# Reshaping a minibinder against a TonB C-terminal domain protein

The target is a TonB C-terminal domain-containing protein from Bacteroidales.

Target sequence: MVVEVLNVVEDNVNLEQQDILSSEDNLKSAQNLTYAPPVAIEEEEESEQQIFTVVEKMPEFPGGQAALLKFLATSIKYPVIAQENGIQGRVTVSFVVNKDGSVVDAEVVRGVDPSLDKEALRVVGIMPKWSPGEQRGKPVRVKYTVPVTFRLQ

Starting minibinder: QSWRERVRELRAELEELLERVEAEGKPLNSGSIEMLKMALLMLDPDDPDAEDYIDIIREQVAKVREFRRRQ

Structure prediction before any mutation:
Amino acid sequence: MVVEVLNVVEDNVNLEQQDILSSEDNLKSAQNLTYAPPVAIEEEEESEQQIFTVVEKMPEFPGGQAALLKFLATSIKYPVIAQENGIQGRVTVSFVVNKDGSVVDAEVVRGVDPSLDKEALRVVGIMPKWSPGEQRGKPVRVKYTVPVTFRLQ
Amino acid sequence: QSWRERVRELRAELEELLERVEAEGKPLNSGSIEMLKMALLMLDPDDPDAEDYIDIIREQVAKVREFRRRQ
């Protein structure tokens, strides 16, 4: 009856959709789509590119949050130009932790100065692999945001 | 309202939400707990840069609340 309630499904129909138009049974396939409800949606596989922000288990840097913050603080090489001009601040960097734990797509979300921003991106780019985030017990891609702090003594 | 007051107000909101989420004891909340703890690290009222994180953190909190509603 009102079964569109199960519309939790997305669009698995792409299984054969392009082939339907060019195959010998295209007419019957089109009629099947018209007369029968679509097969169960397997859209979860189309979401392999999906990037999550809140998941049941967040990605974890080797050694946890304390190790992450220590890595950021100890890996920074303060740019000489910023040091000479007294430029300080926190650069906010976002990146994606992939299903295999690799860090990709680093981007400055809130910058301070081009030299500090570039250094923050470099440090994020040399991170070791993380433990990936998980949703429903499966690894997923998760967007992570960290502050990279530049302070002069 | 000064930025320090806004930061402290948001921190209080986060601390209250974190306490509630931790008290629920649900394994599905562990990701939300980590997000809230990181957000608190970003909101240092003694750091003038903390003002710039307010909107980012409010967006993250909204996503945590939405995640909890869907469970």

All structures and effects on binding described here come from a prediction model, not from laboratory measurement.

## Round 1: G31A and L41M

G31A and L41M, both in the binder's second helix, together are predicted to impair binding. One adds a methyl group and the other makes a nonpolar side chain more flexible. Neither design docks reliably, so contacts cannot explain the difference. The starting design remains the incumbent, the best so far.

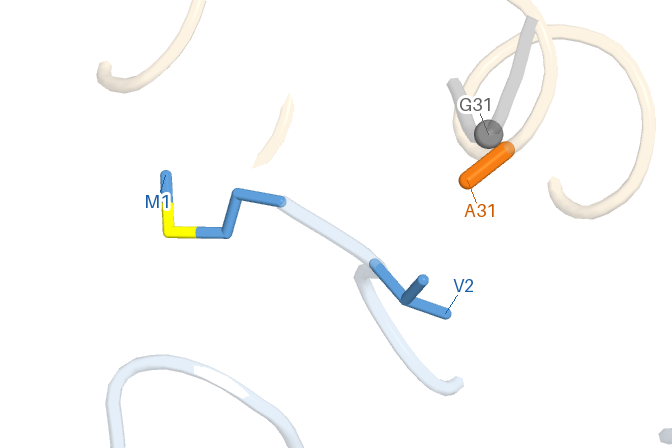
G31A near target Met1 and Val2, with the old binder overlaid on the new pose (old side chain gray, new orange, target residues blue). Each close-up shows one of several predicted models, with close polar atoms joined by dashes; the text goes by what most predictions agree on, which may be fewer bonds.

## Round 2: A50V

With A50V, in the third helix, predicted affinity is higher, and this variant becomes the incumbent. The binder now settles into a defined position, yet its Val50 makes no consistent contact with the target. The larger side chain may act indirectly, through the binder's own packing.

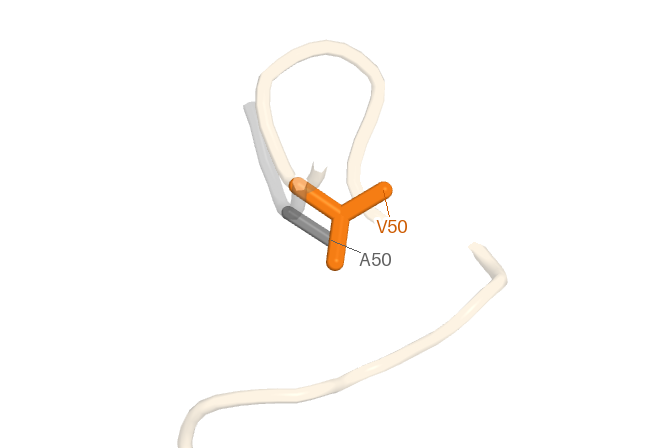
A50V, with the old binder overlaid on the new pose and no target residue near enough to draw.

## Round 3: E34K

The charge reversal E34K, in the second helix, is predicted to be very harmful and is dropped. Binder Glu34 rests against target Met58, whereas the lysine variant cannot be placed reliably. A long, positive side chain may be a poor fit beside this nonpolar neighbor.

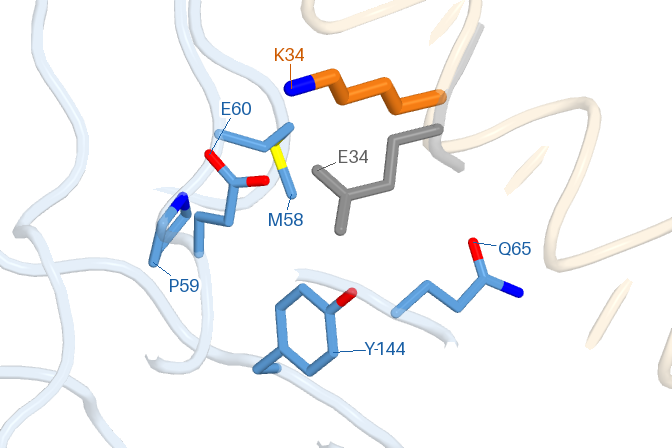
E34K with target Met58, Pro59, Glu60, Gln65 and Tyr144.

## Round 4: E34A and M35W

Combining E34A and M35W gives a design that scores far below the incumbent, so neither is kept. Binder Glu34 and Met35 both touch target Met58, and Met35 also reaches target Val54. After the changes, the docking becomes uncertain. Tryptophan may be too bulky here, but its effect cannot be separated from the loss of glutamate.

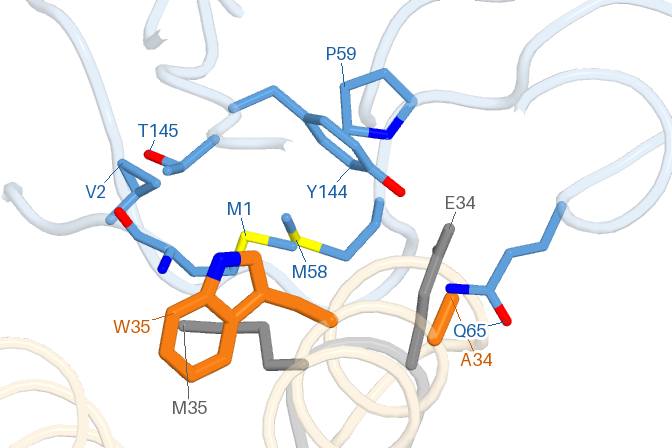
E34A and M35W overlaid on the earlier pose, near target residues including Met58, Gln65 and Tyr144.

## Round 5: K63I

K63I, in the third helix, leaves predicted affinity about the same. Binder Lys63 only grazes target Thr53 and Val54, while isoleucine sits against both. Meanwhile, binder Met35 loses contact with target Met58, perhaps cancelling the gain. The incumbent keeps its lysine.

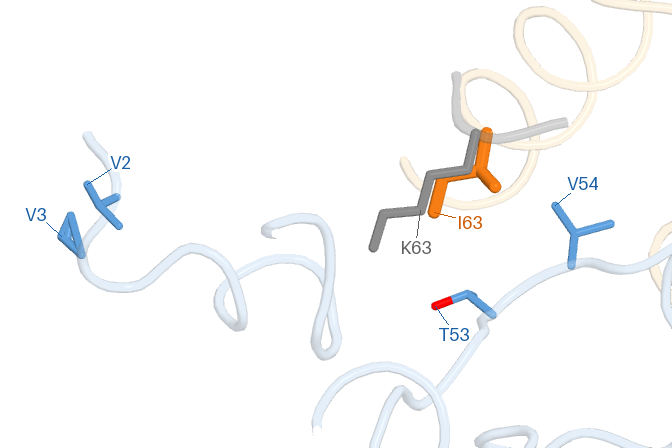
K63I with target Val2, Val3, Thr53 and Val54.

## Round 6: M38T and D52I

M38T and D52I together are predicted to impair binding severely and are discarded. In the incumbent, Met38 of the second helix lies against target Gln65, and Asp52 of the third forms a salt bridge with target Arg110. The variant has no dependable binding mode. Isoleucine cannot preserve that charge pair, although shortening binder residue 38 could also contribute.

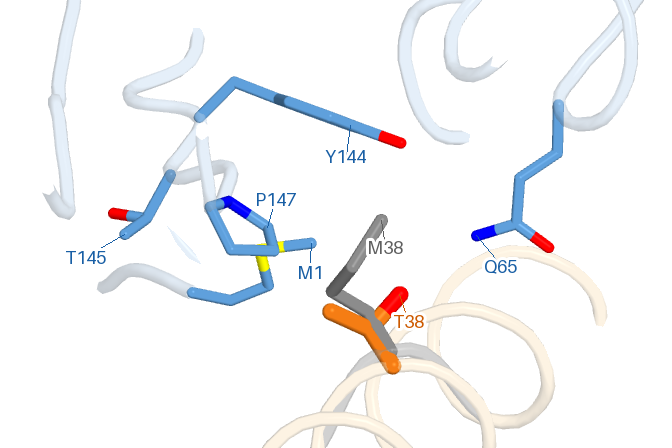
M38T overlaid on the earlier pose, near target residues including Gln65, Tyr144 and Pro147.

## Round 7: F67S

Predicted affinity is much lower with F67S, and the incumbent stands. Binder Phe67, late in the third helix, covers target Val54, Val55 and Glu56. With serine, the model no longer finds a convincing placement. A small hydroxyl side chain probably cannot replace the broad nonpolar surface that the ring offers this target loop.

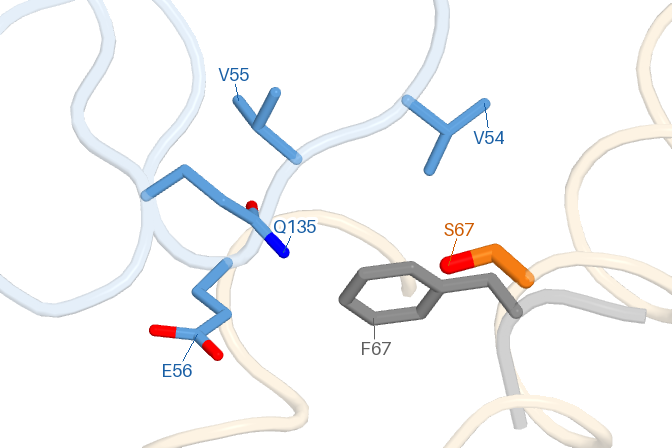
F67S with target Val54, Val55, Glu56 and Gln135.

## Round 8: L28N

L28N, early in the second helix, is predicted to improve binding and joins the incumbent. Both side chains contact target Glu56, but a polar one may suit that acidic neighbor better than leucine does. Farther along the helix, binder Leu41 gains a nonpolar contact with target Leu69, which may also help.

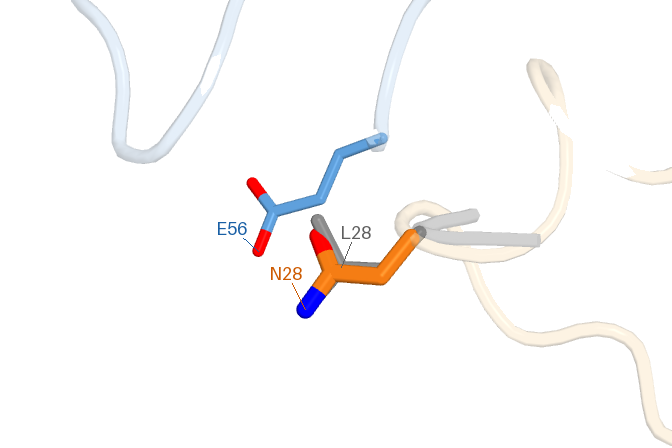
L28N beside target Glu56.

## Round 9: N28R and M38F

The pair N28R and M38F scores below the incumbent and is set aside. Binder Arg28 still touches target Glu56, and Phe38 extends beyond target Gln65 to Leu68, Leu69, Tyr144 and Val146. However, binder Ser30 and Tyr53 lose their hydrogen bonds to the target backbone at Glu56 and Arg90, respectively. Those losses may outweigh the added packing, though neither change can be blamed alone.

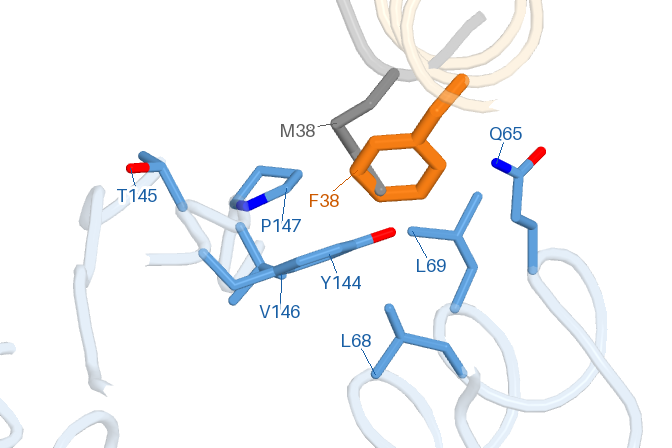
M38F among target Gln65, Leu68, Leu69 and Tyr144 through Pro147.

## Round 10: N28K

N28K is predicted to be harmless but brings no gain, so Asn28 stays in the binder. Lysine maintains the contact with target Glu56. Binder Ser30 loses its hydrogen bond to that residue's backbone, and binder Leu41 parts from target Leu69. Attraction between lysine and glutamate might offset these losses.

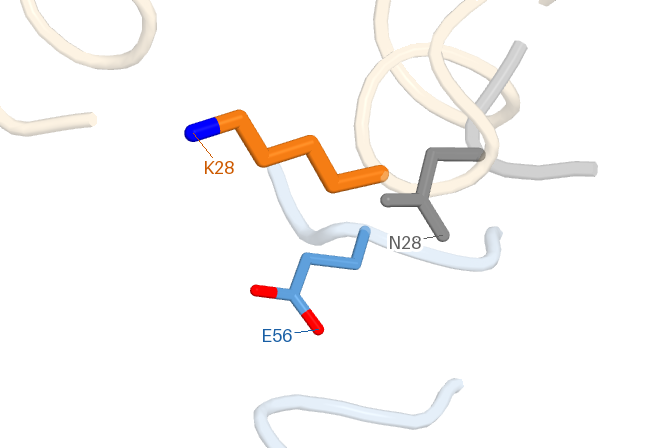
N28K beside target Glu56.

## Round 11: D44W and D52Y

With D44W and D52Y, predicted affinity falls sharply, and both are rejected. Binder Asp44, in a loop, only brushes target Arg90, while binder Asp52 pairs with target Arg110. With aromatic rings replacing both acids, no reliable pose emerges. As in round 6, the lost salt bridge is a plausible cause, but again a second change clouds the reading.

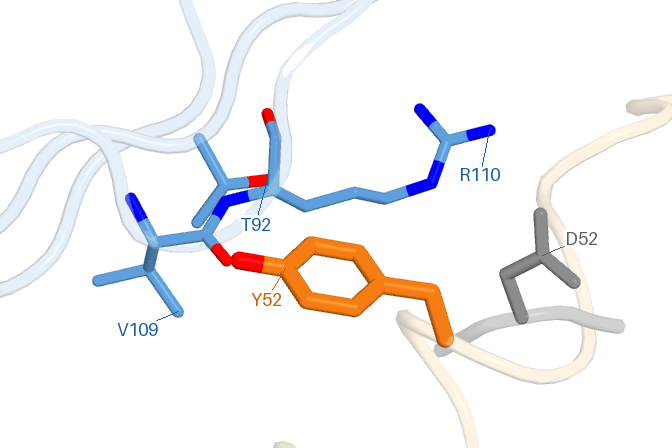
D52Y overlaid on the earlier pose, with target Thr92, Val109 and Arg110.

## Round 12: M38K and M42L

The second-helix changes M38K and M42L are predicted to be strongly harmful together and are not kept. Binder residue 38 trades its contact with target Gln65 for a hydrogen bond to target Tyr144. Binder Leu42, like methionine, touches target Pro147 and bonds through its backbone to target Arg90.

Elsewhere, binder Lys63 gains contact with target Thr53, but binder Leu41 and Asp47 lose their packing against target Leu69 and Arg90, respectively. Placing a charge near a largely nonpolar patch may be the main cost.

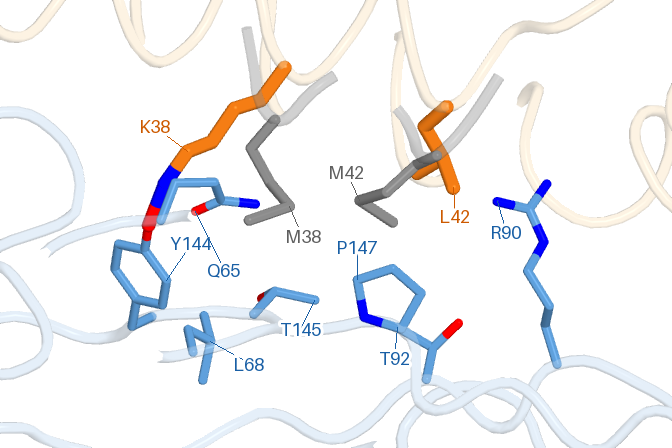
M38K and M42L with target residues including Gln65, Arg90, Tyr144 and Pro147.

## Round 13: E34S and Y53S

E34S and Y53S together are predicted to be helpful, and both enter the incumbent. Binder Ser34 retains the contact with target Met58 and adds side-chain and backbone hydrogen bonds to target Gln65. In the third helix, binder Tyr53 lies against target Arg90 and Arg110 and bonds to target Thr92 and the Arg90 backbone. Serine replaces all this with a hydrogen bond to Arg90.

The smaller side chains may let the helices settle differently: binder Asp49 now meets target Gly89 and Arg90, and binder Ile56 meets target Thr92. In exchange, binder Ser30 loses its bond to target Glu56, and binder Asp47 its packing against target Arg90.

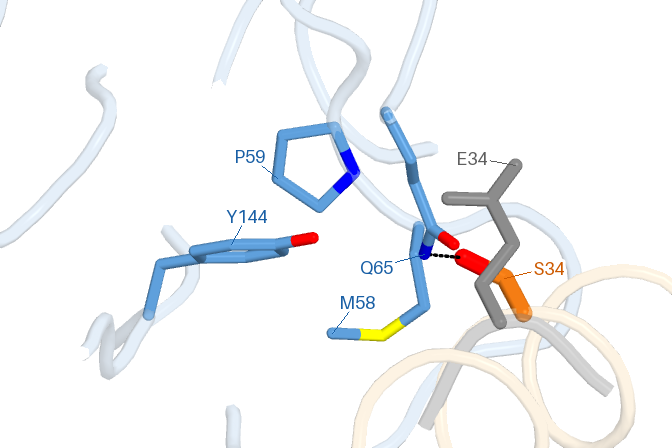
E34S with target Met58, Pro59, Gln65 and Tyr144.

## Round 14: S32L and M38Y

The variant carrying S32L and M38Y, both in the second helix, scores above the incumbent and replaces it. Where binder Ser32 skims target Val54 and Val55, leucine rests on target Met58. Binder Tyr38 reaches beyond target Gln65 to Leu68, Leu69, Leu72, Val146 and Pro147, and hydrogen bonds to the Pro147 backbone.

The pose shifts as well. Binder Asn28 moves from target Glu56 to Lys57, and binder Ser30 and Ser34 bond to target Glu60. Binder Gly31 gives up its backbone bond with target Glu56, and Ser34 leaves target Met58. Tyrosine's hydroxyl could explain the contrast with phenylalanine in round 9, but the accompanying changes differ too.

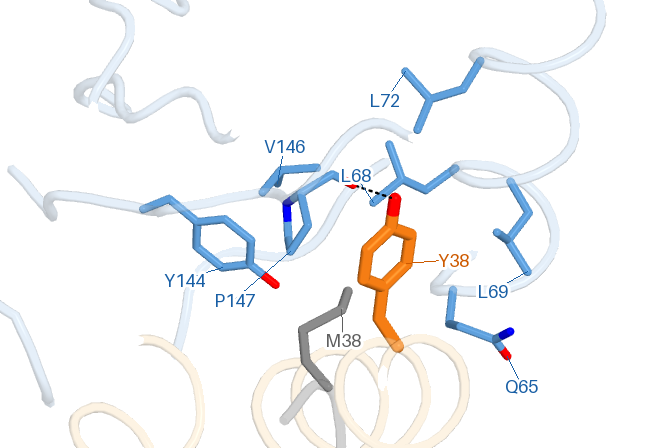
M38Y among target Gln65, Leu68, Leu69, Leu72, Tyr144, Val146 and Pro147.

## Round 15: S30E and L41A

Predicted affinity hardly moves with S30E and L41A, and neither is adopted. At binder position 30, a hydrogen bond to target Glu60 gives way to a close approach of like charges. Binder Ala41 only just reaches target Gln65, Leu69 and Arg90, whereas leucine sits against Leu69. Both changes look unfavorable, so the contacts do not explain the tolerance.

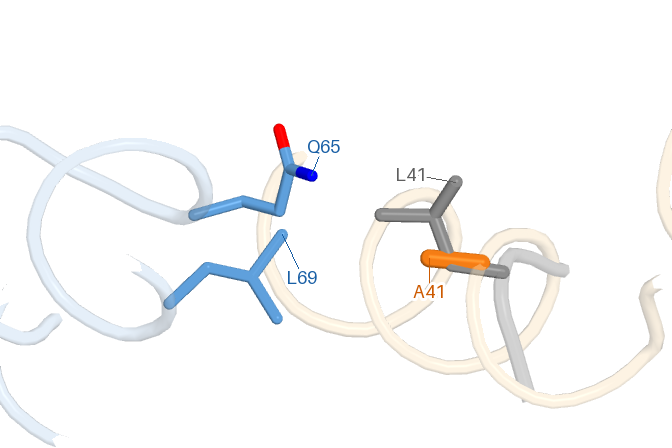
L41A with target Gln65 and Leu69.

## Round 16: M35Q

M35Q scores about level with the incumbent, which is retained. Both side chains lean on target Tyr144, suggesting that glutamine's similar length is enough to stand in for methionine despite its polarity.

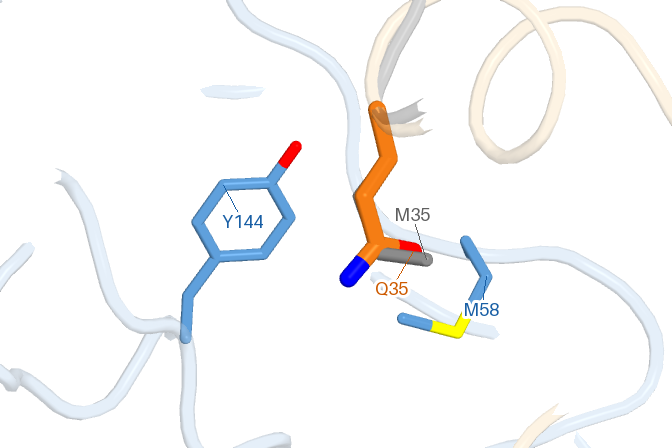
M35Q with target Met58 and Tyr144.

## Round 17: N28K and D49A

Together, N28K and D49A are predicted to be neutral and are not carried forward. Binder Lys28 preserves the contact with target Lys57. In the third helix, binder Ala49 still touches target Arg90 but lacks aspartate's contact with target Gly89 and its salt bridge to target Arg151. Binder Pro48 also leaves Arg151. That bridge appears dispensable, unless the lysine compensates.

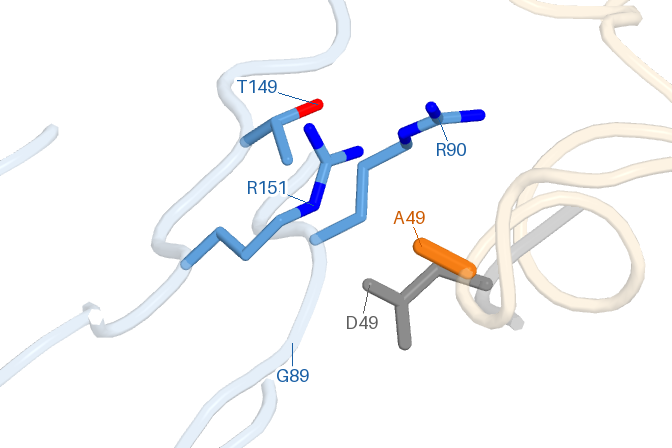
D49A with target Gly89, Arg90, Thr149 and Arg151.

## What the target wants from a binder

The best design overall comes from round 14. It carries L28N, S32L, E34S, M38Y, A50V and Y53S, has a confidently modelled interface, and is predicted to bind far better than the start.

Final sequence: QSWRERVRELRAELEELLERVEAEGKPNNSGLISMLKYALLMLDPDDPDVEDSIDIIREQVAKVREFRRRQ

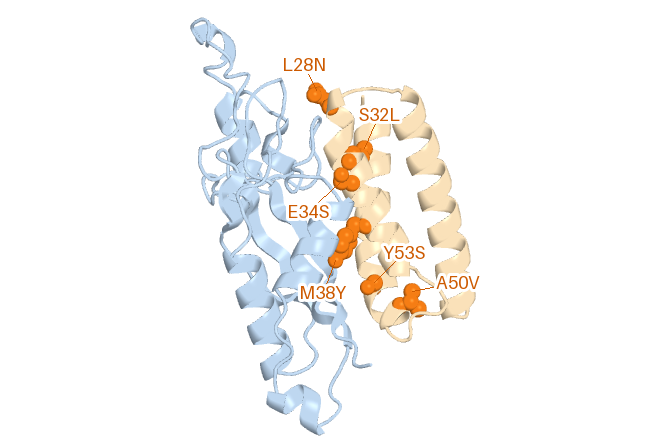
The final complex, with the target pale blue, the binder pale orange and side chains that differ from the start as orange spheres.

On the binder's second helix, the predictions favor Tyr38 against the nonpolar patch around target Leu68, Leu69 and Pro147, with binder Leu32 on target Met58 and a small, polar Ser34 near target Glu60 and Gln65. On the third helix, they favor an acidic Asp52 opposite target Arg110, a small Ser53 bonding to target Arg90, and an aromatic Phe67 over the target's Val54 loop. Of these positions, only 67 has its preference isolated by a single change. Single changes also support a polar residue at binder position 28 and valine at 50, although that valine has no lasting target contact.

Binder positions 30, 35, 41, 49 and 63 each tolerate at least one substitution. The predictions argue against lysine at 34 and serine at 67 and, less certainly because the changes come in pairs, against tryptophan at 35, lysine or threonine at 38, and removing the acid at 52.